User: The binder covers a short helix and nearby loops on the C-terminal B3-like DNA-binding domain of a Pasteurellaceae NgoFVII-type restriction endonuclease.

Target: MGQIEQTLLDENGELPQRSGLNWGQRDGREPNQAYIKISSTNYGFFPRDTQFKIITEDGYSFICSIAQENGKAIHTPNDNSEFGRYFREKLGIPLGAPIKTSDLIKYGRTSIHFYKINSNIYKMKF

Starting binder, a 91-residue minibinder: MLYFAAILFKDKKGEEKIRVYALLEDERGSIPAASPPMSIEAFKKVIGPVFSKEEIEEILKKLSEGGGVAMIPVSEELFERIKEVIEEYKQ

How do they meet?

Advisor: The binder's sheet lies against the target's helix, T101 to K106, and reaches its E11 to E14 loop. All structures and binding outcomes here are predictions from modeling, not measurements.

User: What do the binder mutations K10R and R19Y do?

Advisor: They are predicted to weaken binding greatly, leaving no reliable pose. Binder R19, on strand 2, forms a salt bridge with target E14 and hydrogen-bonds to the N12 backbone, while K10 only grazes target E11. Losing that charge pair is the likelier cause.

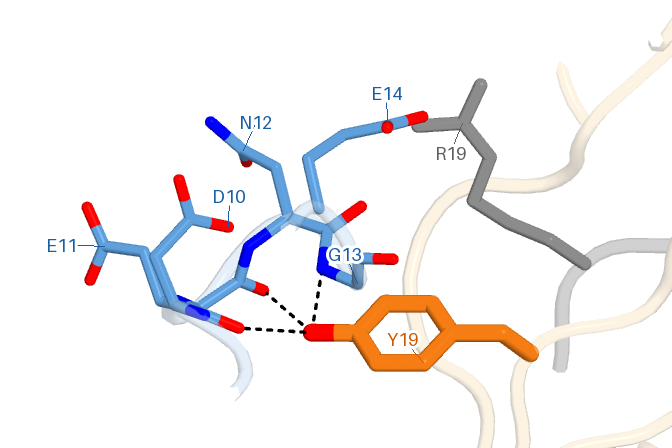
R19Y near target N12 and E14, with the old side chain gray, the new one orange and target residues blue. Throughout, dashed lines are the polar contacts of just the one model drawn; a bond that most other predictions lack is treated as absent in the text.

User: What about L23M and V69A?

Advisor: Predicted affinity increases, making this variant the incumbent. On strand 2, flexible M23 extends leucine's contact with target I105 to S102 and K106. On strand 4, A69 keeps target G108 but gives up I105 and R109. Binder G67 gains a backbone hydrogen bond to target T110, perhaps because alanine allows a closer approach.

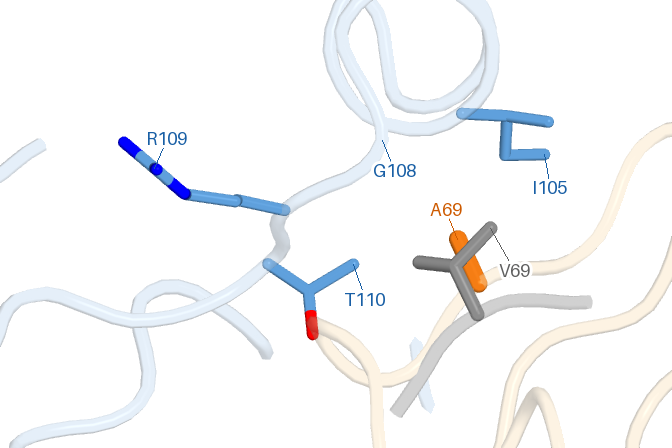
V69A beside target I105, G108, R109 and T110.

User: And D11Y with R28G?

Advisor: The calculation strongly disfavors them and cannot place the binder confidently. Binder D11 hardly meets the target, but loop residue R28 lies against target I93 and K100, hydrogen-bonds to P98's backbone and pairs with D103. Glycine removes that side chain, probably costing an anchor.

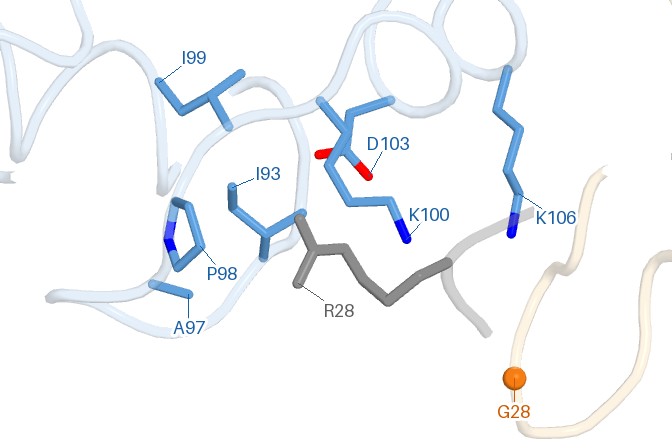
R28G, overlaid on the earlier design's pose, near target I93, P98, K100 and D103.

User: How do G29P, S30T and K45R fare?

Advisor: They are predicted to strengthen binding and join the incumbent. Proline keeps the loop's backbone hydrogen bond to target S102 and adds contact with S102 and K106. Binder E25 gains a salt bridge to K106, while D26, E27 and R28 lose backbone bonds to the helix. T30 and R45 make no lasting target contact, so a reshaped, stiffer loop is a plausible explanation.

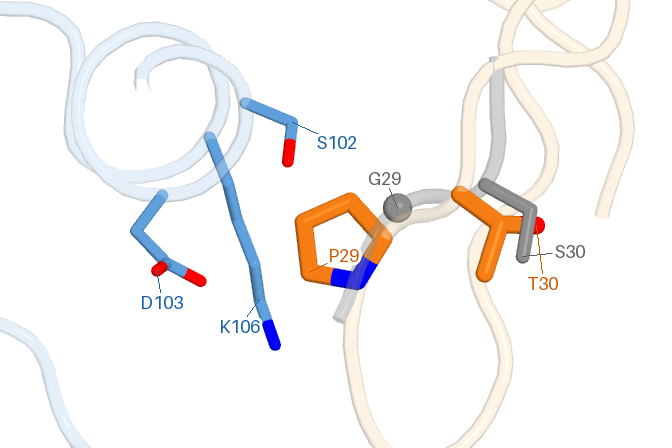
G29P and S30T near target S102, D103 and K106.

User: What happens with A5G and P32I?

Advisor: The calculation favors this variant, which becomes the incumbent. Binder position 5, on strand 1, still only brushes target I105, and position 32, on strand 3, stays off the interface. Binder A69 now meets I105, but the contacts explain little else.

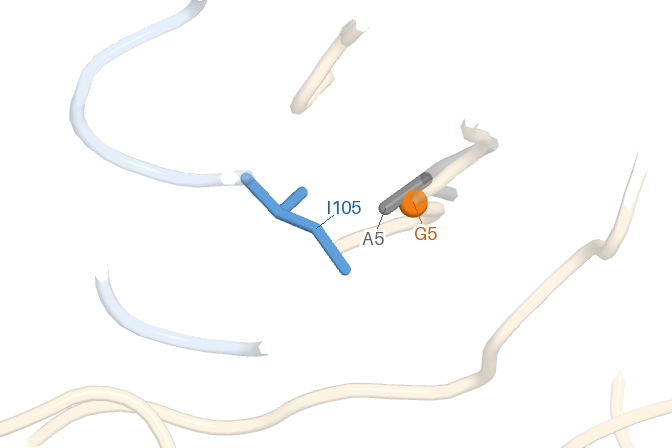
A5G near target I105.

User: And E25K with A69F?

Advisor: Predicted affinity decreases sharply, with no dependable pose. Lysine replaces the binder's acidic partner for target K106 with a like charge, and phenylalanine may crowd target I105 and G108. Either could be responsible.

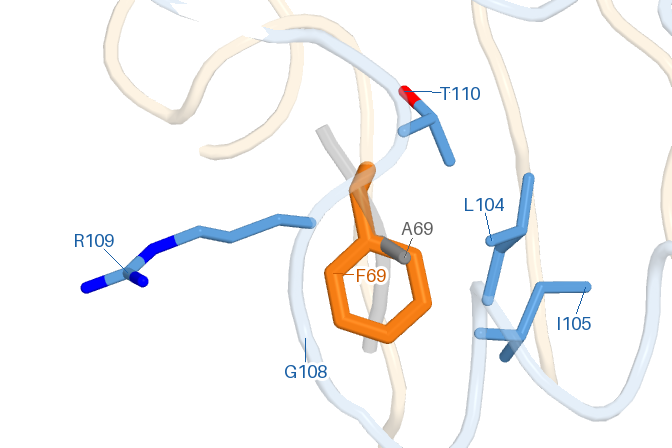
A69F beside target I105, G108 and R109.

User: What do F9L and G67L do?

Advisor: They are predicted to weaken binding. On strand 1, the binder's F9 ring covers target E11, N12 and G13, whereas leucine just grazes G13. Binder L67 reaches target R109 but loses the hydrogen bonds to T110, which may depend on glycine's backbone freedom.

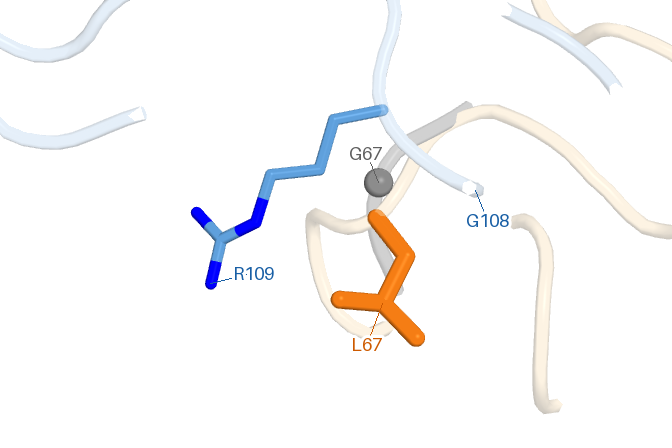
G67L near target G108 and R109.

User: What about F9P with A70V?

Advisor: This variant is less likely to bind, by the model. Proline retains only faint contact with the target loop and removes a backbone NH from the binder's strand. Binder K12 also loses target E11. Position 70 skims target I105 either way, so suspicion falls on the proline.

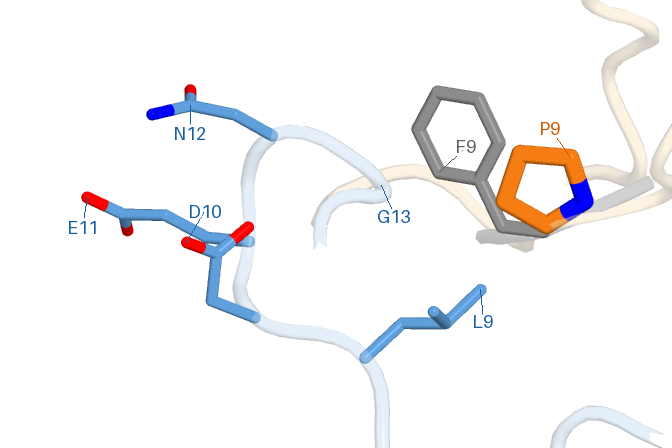
F9P beside the target loop from L9 to G13.

User: And G5M with G67H?

Advisor: The pair is predicted to be severely damaging, and the pose becomes uncertain. Methionine adds bulk near target I105, while histidine may disturb the binder loop that bonds to target T110. Their effects cannot be separated.

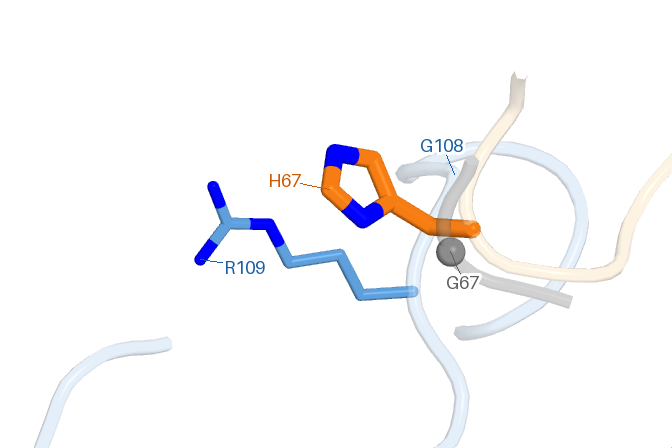
G67H near target G108 and R109.

User: How do I7H and F9M fare?

Advisor: They are predicted to be tolerated, with no clear gain, so the incumbent stays. On strand 1, H7 keeps isoleucine's contacts with target G13 and I105, reaches target L9 and hydrogen-bonds to G13's backbone. M9 holds N12 and G13 but loses E11. New backbone bonds from binder G67 and A69 to target G108 may help offset that loss.

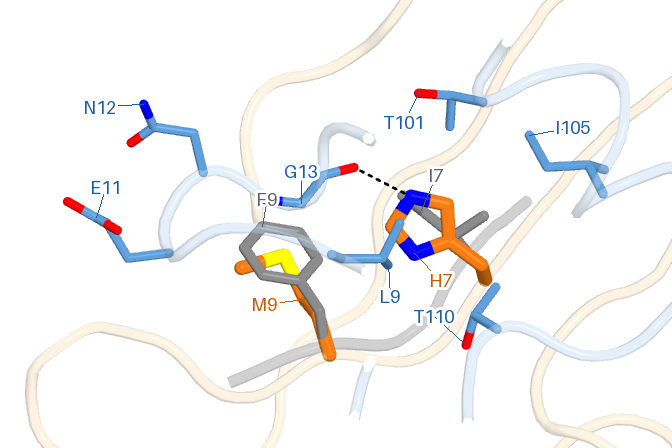
I7H and F9M near target L9, N12, G13 and I105.

User: What happens with G67P and A69Q?

Advisor: Predicted affinity decreases steeply. Binder Q69 hydrogen-bonds to the target's G108 backbone but leaves I105, and P67 loses the bonds to T110. The new polar contact apparently cannot replace the earlier close fit.

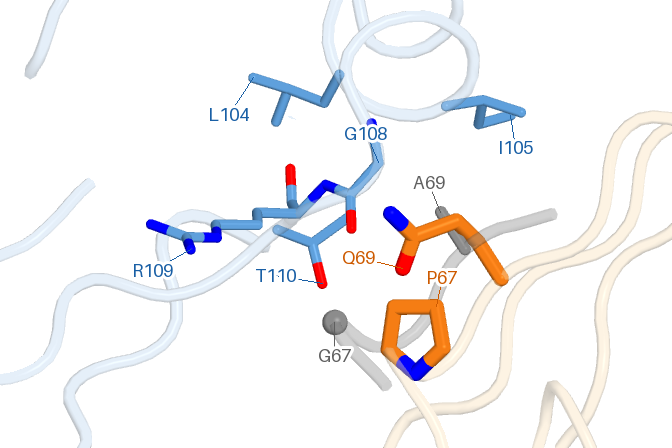
A69Q and G67P beside target I105, G108, R109 and T110.

User: And I7K with A70L?

Advisor: The calculation disfavors them. Binder K7 gains a salt bridge to target E14 and a hydrogen bond to G13's backbone, yet loses I105, while L70 remains marginal. Binder F9 also loses target E11. Nonpolar contact with I105 may be worth more than the added charge pair.

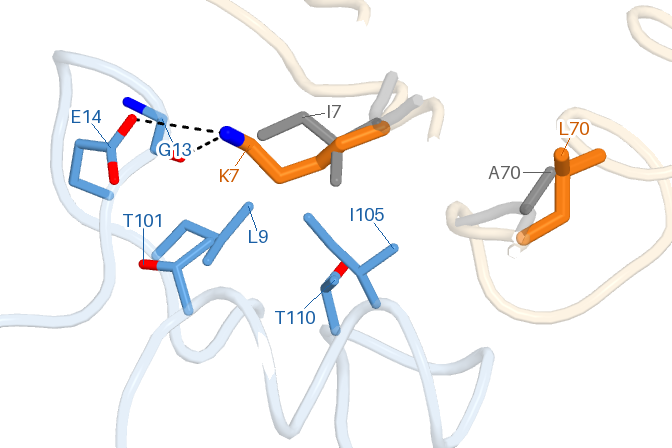
I7K and A70L near target G13, E14 and I105.

User: What do A6L, K12Y and E25V do?

Advisor: Together they are predicted to weaken binding. Binder V25 still touches target K106 but cannot form the salt bridge, a likely cost. Position 6 stays at the fringe of target I105, and Y12 keeps lysine's contact with target E11, although binder F9 loses it.

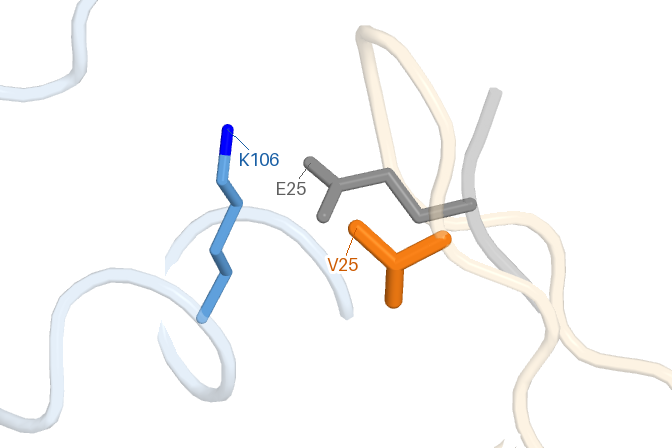
E25V beside target K106.

User: What about F9L with R19H?

Advisor: By the model, this variant is less likely to bind. The binder's new leucine touches target L9 instead of E11 to G13. Histidine, shorter than arginine and mostly neutral, loses both the E14 salt bridge and the N12 hydrogen bond. Both mutations probably loosen the hold on this loop.

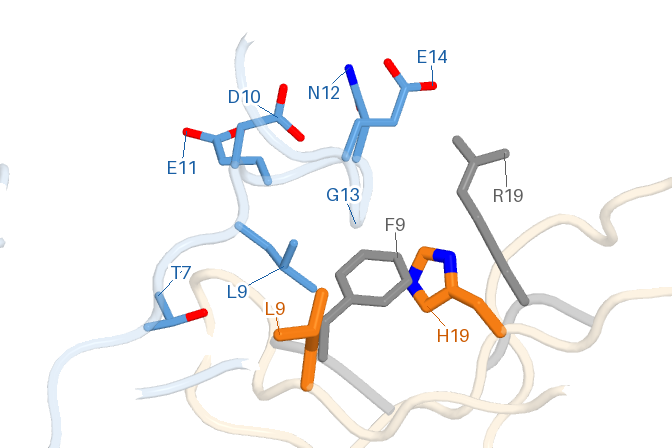
F9L and R19H near target L9, N12, G13 and E14.

User: And M23Y, G68S and M71Y?

Advisor: Predicted affinity decreases. All three binder positions keep their target neighbors: S102 and I105 for Y23, faintly G108 and T110 for S68, and I105 and K106 for Y71. However, binder P29 loses its hydrogen bond to S102, and I31 its contact there. The bulky rings may nudge the binder away from the helix.

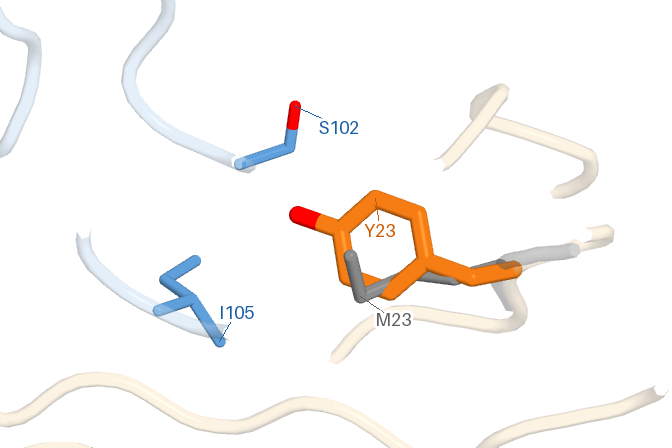
M23Y beside target S102 and I105.

User: How do R19L and E25D fare?

Advisor: They are predicted to be highly damaging, with no trustworthy pose. Leucine cannot supply the binder's polar bonds to target N12 and E14. Aspartate keeps its charge but may be too short to reach target K106.

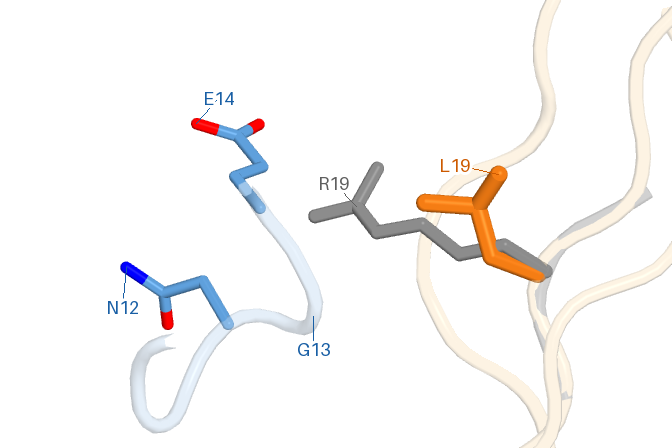
R19L, overlaid on the earlier design's pose, near target N12, G13 and E14.

User: Which design is best overall?

Advisor: The incumbent carrying A5G, L23M, G29P, S30T, P32I, K45R and V69A. It has a confidently modeled interface and is predicted to bind far better than the start.

Its sequence: MLYFGAILFKDKKGEEKIRVYAMLEDERPTIIAASPPMSIEAFKRVIGPVFSKEEIEEILKKLSEGGGAAMIPVSEELFERIKEVIEEYKQ

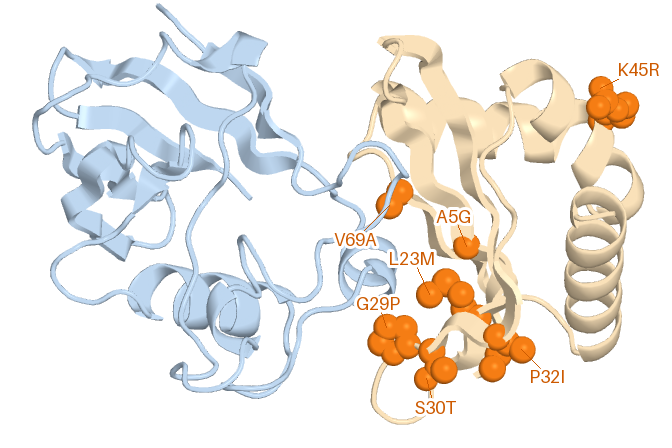
The final complex, with the target pale blue, the binder pale orange and side chains that differ from the start as orange spheres.

User: What does this target want from a binder?

Advisor: The predictions favor a largely nonpolar cradle for target I105, made of binder I7, Y21, M23, A69 and M71, with P29 and I31 against target S102. Around it they favor long, complementary charged side chains: binder R19 for target E14, R28 for D103 and E25 for K106. Binder F9 suits the target's E11 to G13 loop, though methionine is tolerated there alongside H7. Small residues at binder 67 and 69 suit the backbone of target G108 to T110.

Because the mutations come in groups, individual effects remain inferences. Still, the predictions argue against removing those charges, leucine or proline at binder 9, lysine at 7, tyrosines at 23 and 71 together, and bulk at 67 or 69.